# A minibinder for a response regulatory domain-containing protein

The target is a response regulatory domain-containing protein from unclassified Candidatus Omnitrophota.

Target sequence: MKAKILIIDDSADFRAQVKEYFKMHDLDVETFEAGTAEMGVAKASCVRPDIVLMDIHLPHGNGLEATKYIKEENPDCDVIVLTMLDVEVFRQAAQNAAVTDFIGKSEIYERLLPSVERCLRTVKNKK

Starting binder sequence: SNALFDYLDESAREIGEEFPDQAERLAEFLAELKKEAIEEGPEEIEKNAERKVETFRELLRRNQ

A model of the two together, with the target as the first chain:
Amino acid sequence: MKAKILIIDDSADFRAQVKEYFKMHDLDVETFEAGTAEMGVAKASCVRPDIVLMDIHLPHGNGLEATKYIKEENPDCDVIVLTMLDVEVFRQAAQNAAVTDFIGKSEIYERLLPSVERCLRTVKNKK
Amino acid sequence: SNALFDYLDESAREIGEEFPDQAERLAEFLAELKKEAIEEGPEEIEKNAERKVETFRELLRRNQ
Repeated sequence: MKAKILIIDDSADFRAQVKEYFKMHDLDVETFEAGTAEMGVAKASCVRPDIVLMDIHLPHGNGLEATKYIKEENPDCDVIVLTMLDVEVFRQAAQNAAVTDFIGKSEIYERLLPSVERCLRTVKNKK
Repeated sequence: SNALFDYLDESAREIGEEFPDQAERLAEFLAELKKEAIEEGPEEIEKNAERKVETFRELLRRNQ
């Protein structure tokens, strides 16, 4: 069955770019979307995605809290944080969120697909 | 359906009373949920809406 990826970002254009990027690379995934952290957490509870792409710069500044909730409810879910912030500074500040990877939005075309593919290999072993 | 939006309105009232300082987050969540409910099928809408509302309520409790 297709792996499920939930994209949590307040920019519809960015979410569309990510979906097109996955499509262009023939990634066999089903995608879901949310525009706020709160809807992202709620949708993760229903969809139970294999991978979450979490923008940390969401309205209300709550992406790390959402990540913690998602991982607590579903430890097998891989959360990849996407950030506009300096990745090194953010990584230091976010150490307790149990994220799978941190990727700067300027690095997406270089780093996102390899990170997702690593997570997908793990999903196959859990199924 | 009319029943789903009645449920969402009652949930909004209950959550607004429990978390009066979270009105903006509540409004944004409900707007997004109602938009999603229009786009999904009827049976999935009702089932998923209840779970999503309860998850949202739990998230707010954790921040108190």

Every structure and outcome here is computed, and none rests on a binding measurement.

## Contacts along binder helices 2 and 3

According to the prediction, mutating the binder from E to R at position 32 and L to V at position 59 makes it far worse at holding the target. Binder E32 hydrogen-bonds to the backbone of target G35 and T36, while binder L59 rests against target E38 and V41. The variant cannot be placed reliably, but arginine probably cannot replace the carboxylate as a hydrogen-bond acceptor. The starting sequence remains the baseline.

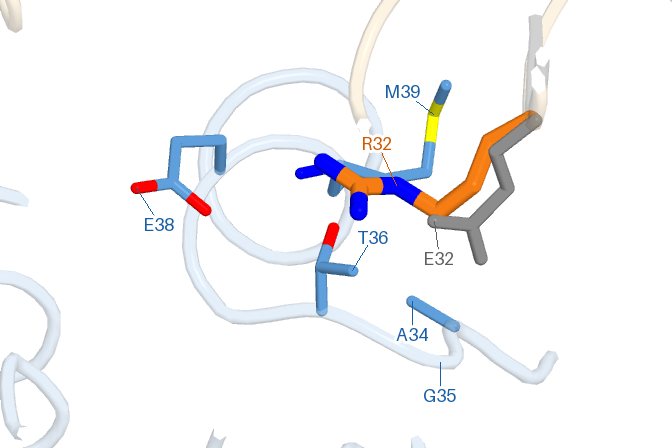
E to R at position 32, overlaid on the baseline pose near target G35, T36 and M39, with the old side chain gray, the new one orange and target residues blue. Here and below, any dashes link polar atoms that lie close in one sampled model; a bond that most other predictions lack is treated as absent in the text.

Modeling suggests that, with E to Y at position 36 and R to Y at position 51, the binder loses much of its affinity. Binder E36 forms a salt bridge with target K43, and binder R51 lies against target S45 and C46. No dependable pose emerges, so the loss of that charge pair is only a possible cause.

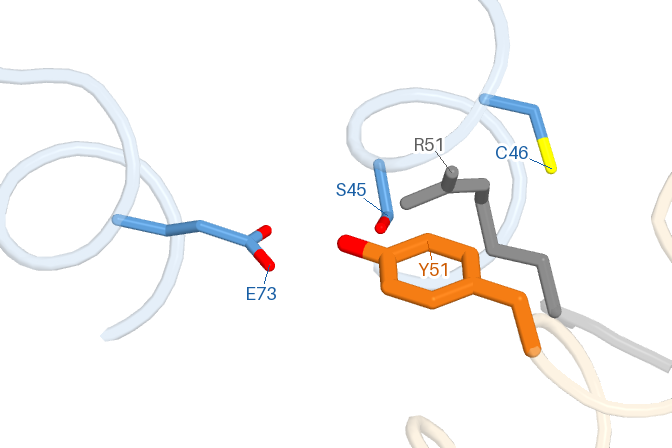
R to Y at position 51, overlaid on the baseline pose near target S45, C46 and E73.

Predicted affinity for the design with K to Y at position 52 and E to D at position 58 goes up sharply. Binder K52 touches target A42 and C46; tyrosine also reaches M39 and K43, plausibly because its ring covers more of this largely nonpolar patch. Binder D58 keeps the packing against target Y69 and adds a hydrogen bond to it. Either mutation could drive the gain, and both enter the baseline.

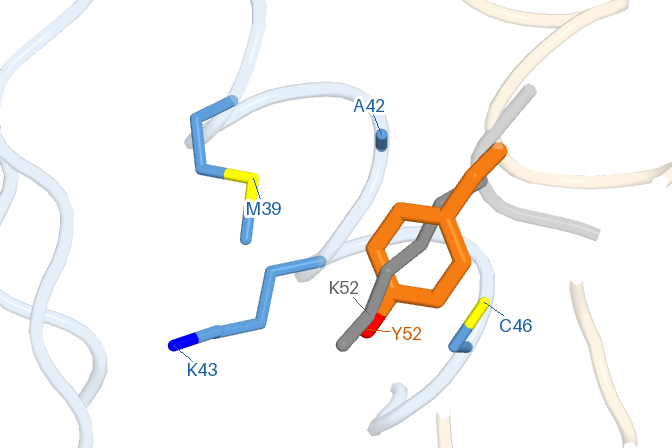
K to Y at position 52, with target M39, A42, K43 and C46.

In the prediction, E to Y at position 36 with L to R at position 59 greatly weakens the binder's hold. Binder Y36 touches target M39 but reduces the salt bridge with K43 to a hydrogen bond. Binder R59 pairs with target E38 and E65, while binder F29 loses target M39 and A42. The new charge pairs apparently do not repay these losses.

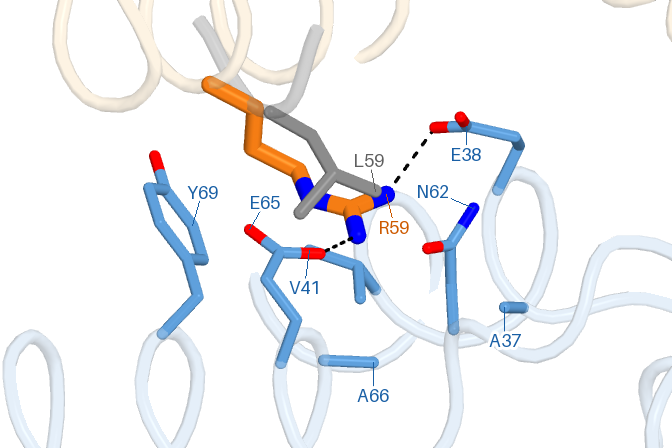
L to R at position 59, with target E38, V41, E65 and Y69.

With F to N at position 56 and R to L at position 62, modeling suggests a large loss of affinity. In the baseline, binder F56 packs against target E38, and binder R62 lies on target Y69 while pairing with E72. The variant's placement is uncertain, but losing either the ring or the charge could be costly.

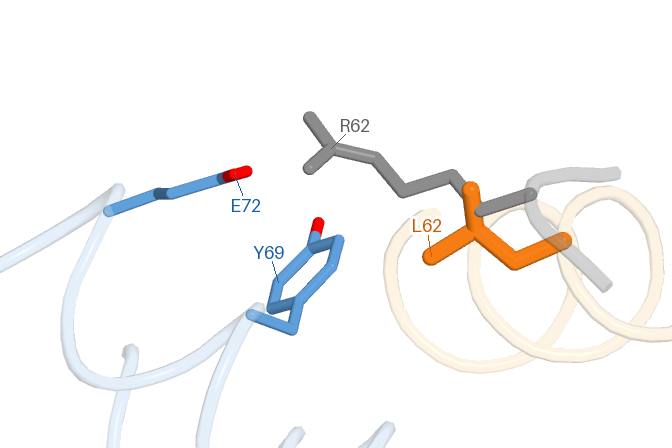
R to L at position 62, with target Y69 and E72.

## Around target M39 and A42

Predicted affinity falls steeply for L to E at position 33 with E to D at position 36. Binder L33 makes a nonpolar contact with target M39, for which a charged side chain seems ill suited. Aspartate may also be too short to reach target K43. Without a trustworthy pose, both explanations remain inferences.

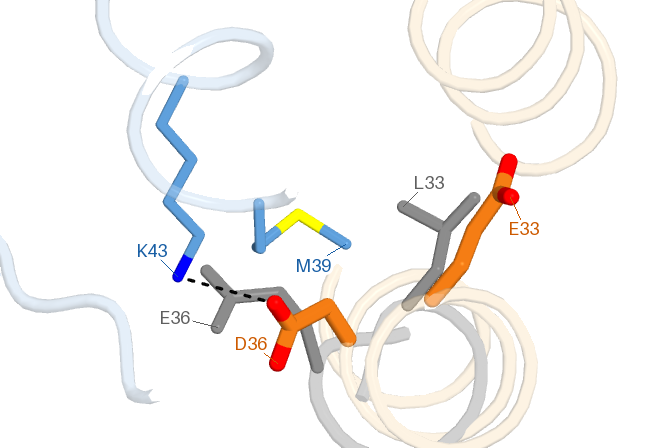
L to E at position 33 and E to D at position 36, with target M39 and K43.

According to the prediction, Y to W at position 52 with R to A at position 62 leaves the binder far less able to hold the target. The model finds no convincing arrangement. Tryptophan may be too bulky for the place binder Y52 occupies against target A42 and its neighbors, and alanine cannot keep the salt bridge to target E72.

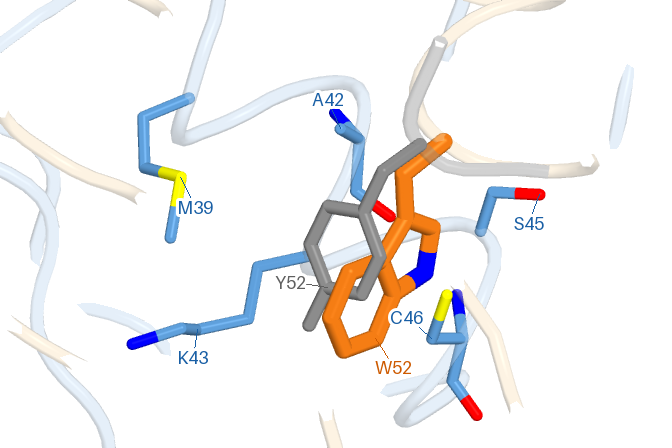
Y to W at position 52, overlaid on the baseline pose near target M39, A42, K43 and C46.

Modeling suggests that L to A at position 33 with T to L at position 55 costs much of the affinity. Binder A33 only grazes target M39. Binder L55 gains target S45 but loses V41, and binder F29 and L59 lose target A42 and V41, respectively. A gap at one position and extra bulk at the other may loosen the surrounding fit.

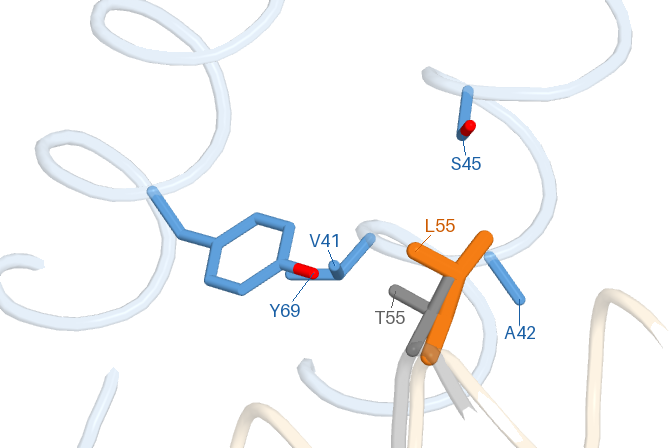
T to L at position 55, with target V41, A42, S45 and Y69.

For R to A at position 25 with Y to M at position 52, predicted affinity drops sharply. Binder R25 forms a salt bridge with target E38 and leans on H60. Alanine removes that charge, and flexible methionine may cover the patch around target A42 less well than a ring, although no reliable pose confirms this.

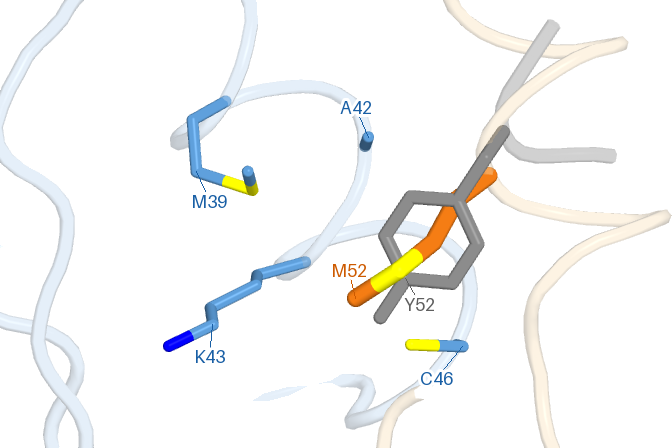
Y to M at position 52, with target M39, A42, K43 and C46.

## Target H60 and the surface between V41 and Y69

In the prediction, E to D at position 28 with T to V at position 55 makes the binder better at holding the target. Binder D28 keeps the hydrogen bond to target H60 with a shorter side chain. Binder V55 retains target V41, A42 and Y69 and adds S45; similar in size to threonine but nonpolar, it may suit this surface better. Binder R25 and N63 also gain polar contacts with target E65, so credit cannot be assigned. Both mutations join the baseline.

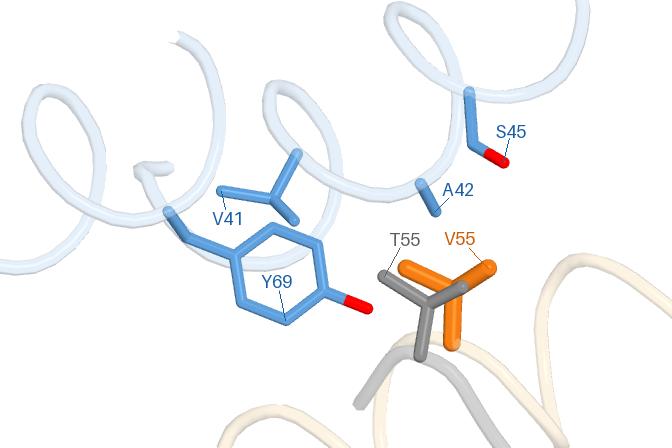
T to V at position 55, with target V41, A42, S45 and Y69.

Modeling suggests that, with L to I at position 33 and L to F at position 59, the binder gains affinity. Binder I33 stays against target M39. Binder F59 keeps target E38, V41, E65 and Y69 and also reaches A66, suggesting that the ring better fills the space between the target helices. The gain comes even though binder R25 and N63 lose their polar contacts with target E65. Both mutations are carried forward.

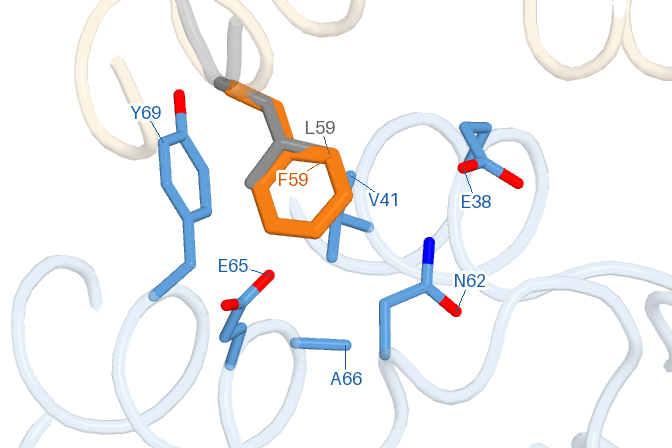
L to F at position 59, with target E38, V41, E65, A66 and Y69.

Predicted affinity for R to Q at position 25 with F to R at position 56 goes down markedly. Both original binder residues contact target E38, R25 through a salt bridge and F56 through packing. The variant has no well-defined pose, but an arginine at position 56 apparently cannot stand in for that arrangement.

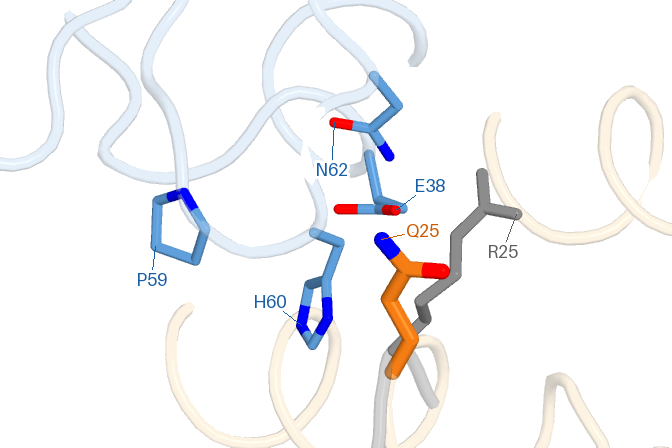
R to Q at position 25, overlaid on the baseline pose near target E38 and H60.

According to the prediction, R to N at position 25 with R to V at position 51 makes the binder's hold far weaker. Binder N25 still touches target E38 and hydrogen-bonds to H60, but the salt bridge is gone. Binder V51 keeps target C46 and loses the hydrogen bond to S45. Packing alone seems insufficient at one or both positions.

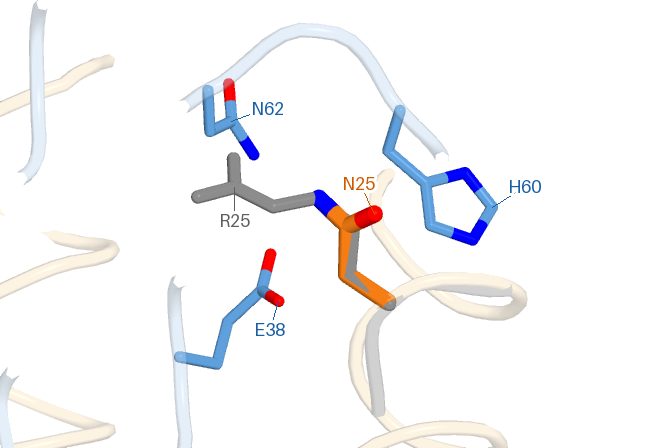
R to N at position 25, with target E38, H60 and N62.

## The packed center and its polar edges

With Y to S at position 52 and D to E at position 58, modeling suggests that the binder loses a great deal of affinity. No credible pose is found. Serine is probably too small to span target M39 to C46 as tyrosine does, and glutamate restores a residue that lacks the hydrogen bond to target Y69 in the starting design.

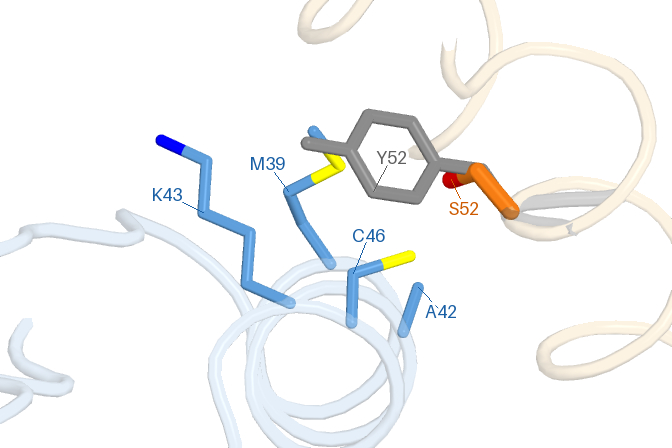
Y to S at position 52, overlaid on the baseline pose near target M39, A42, K43 and C46.

Predicted affinity for E to M at position 32 with E to L at position 36 falls far below the baseline. The geometry is uncertain, but these nonpolar side chains cannot reproduce the hydrogen bonds to target G35 and T36 or the salt bridge to K43. This edge appears to need polar partners despite the nearby target M39.

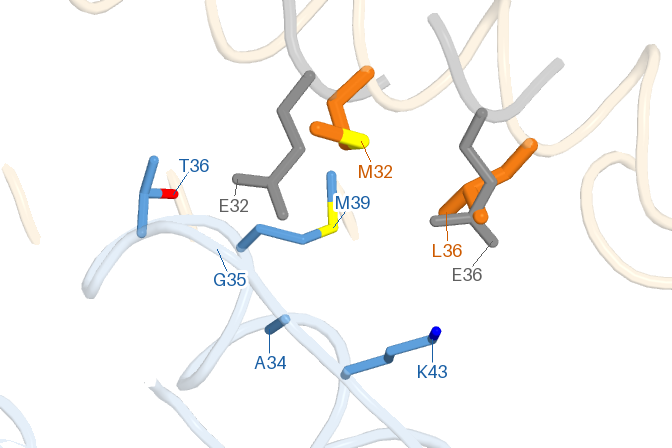
E to M at position 32 and E to L at position 36, with target G35, T36, M39 and K43.

In the prediction, N to Q at position 48 with F to M at position 59 makes the binder much worse at holding the target. Binder Q48 nearly loses contact with target C46. Binder M59 keeps target V41 and Y69 but gives up E38, E65 and A66. Binder R25 and N63 regain their polar contacts with target E65, which apparently cannot offset the thinner packing.

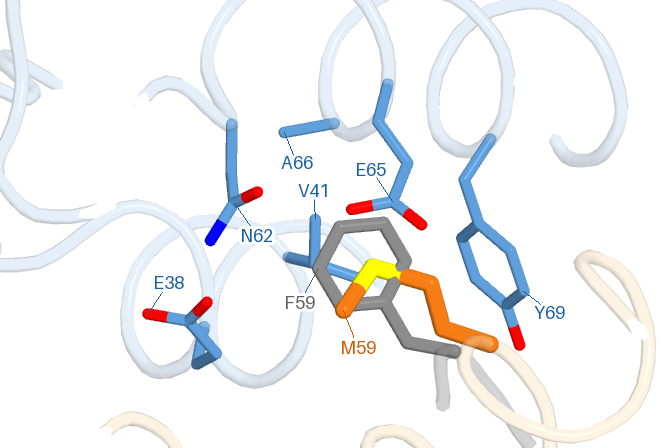
F to M at position 59, with target E38, V41, E65, A66 and Y69.

Modeling suggests a large loss of affinity upon D to E at position 58 with R to L at position 62. In the baseline, both binder residues contact target Y69, and binder R62 pairs with target E72 and E73. The variant adopts a different pose, with binder E58 hydrogen-bonded to the target backbone from N62 to E65 and binder L62 against target L64. The original pair may help set the binder's position.

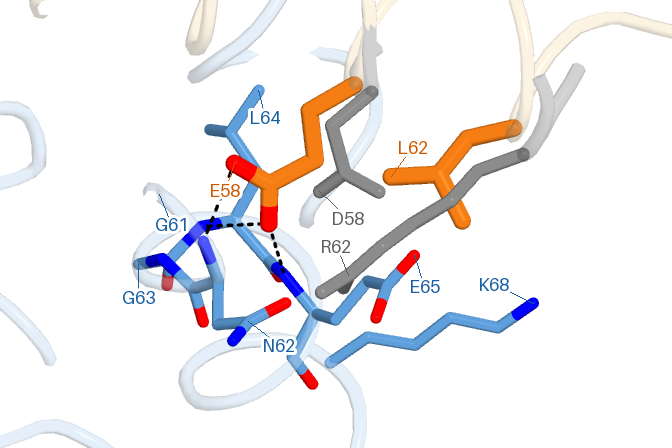
D to E at position 58 and R to L at position 62, with the old binder overlaid on the new pose near target N62, G63, L64 and E65.

Predicted affinity for E to W at position 32 with V to Y at position 55 goes down steeply. The complex cannot be modeled with confidence. Tryptophan lacks the carboxylate that engages target G35 and T36, and tyrosine probably crowds the space that valine fills among target V41, A42, S45 and Y69.

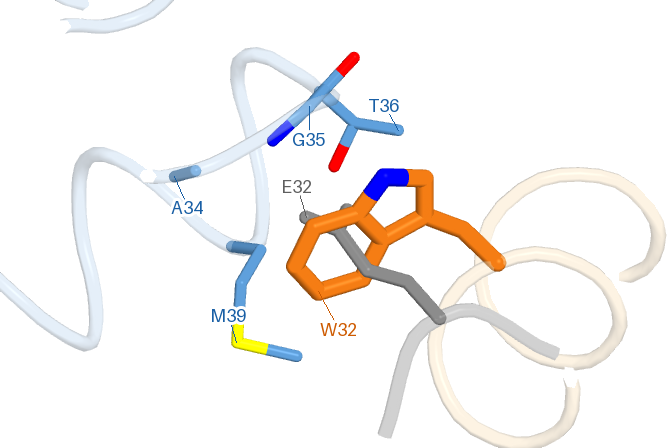
E to W at position 32, with target G35, T36 and M39.

## The whole interface

The best design carries E to D at position 28, L to I at position 33, K to Y at position 52, T to V at position 55, E to D at position 58 and L to F at position 59. It is predicted to bind far better than the starting design, and its interface is modeled with confidence.

Final binder sequence: SNALFDYLDESAREIGEEFPDQAERLADFLAEIKKEAIEEGPEEIEKNAERYVEVFRDFLRRNQ

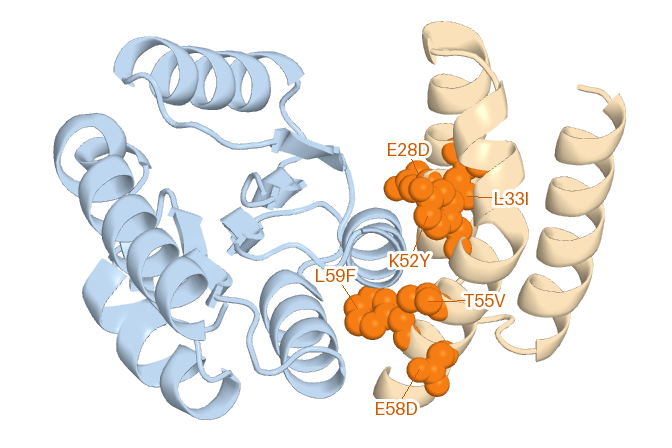
The final complex, with the target pale blue, the binder pale orange and side chains that differ from the start as orange spheres.

Because the mutations come in pairs, preferences at single positions are inferred. At the center, the predictions favor a binder with tyrosine at 52 across target M39, A42, K43 and C46, and phenylalanine at 59 between target V41, A66 and Y69. They also favor a compact valine at 55, isoleucine or leucine at 33 against target M39, and retention of binder F29 and F56 beside target E38.

At the edges, the favored design uses polar partners. Binder R25 and R62 meet the acidic target residues E38, E72 and E73, binder E36 pairs with target K43, and binder E32 engages the target loop at G35 and T36. Short aspartates at binder positions 28 and 58 hydrogen-bond to target H60 and Y69.

The predictions disfavor designs that remove these charges, enlarge position 55, shrink or charge position 33, or replace the rings at 52, 56 and 59. Extra salt bridges do not appear to compensate when central packing is lost.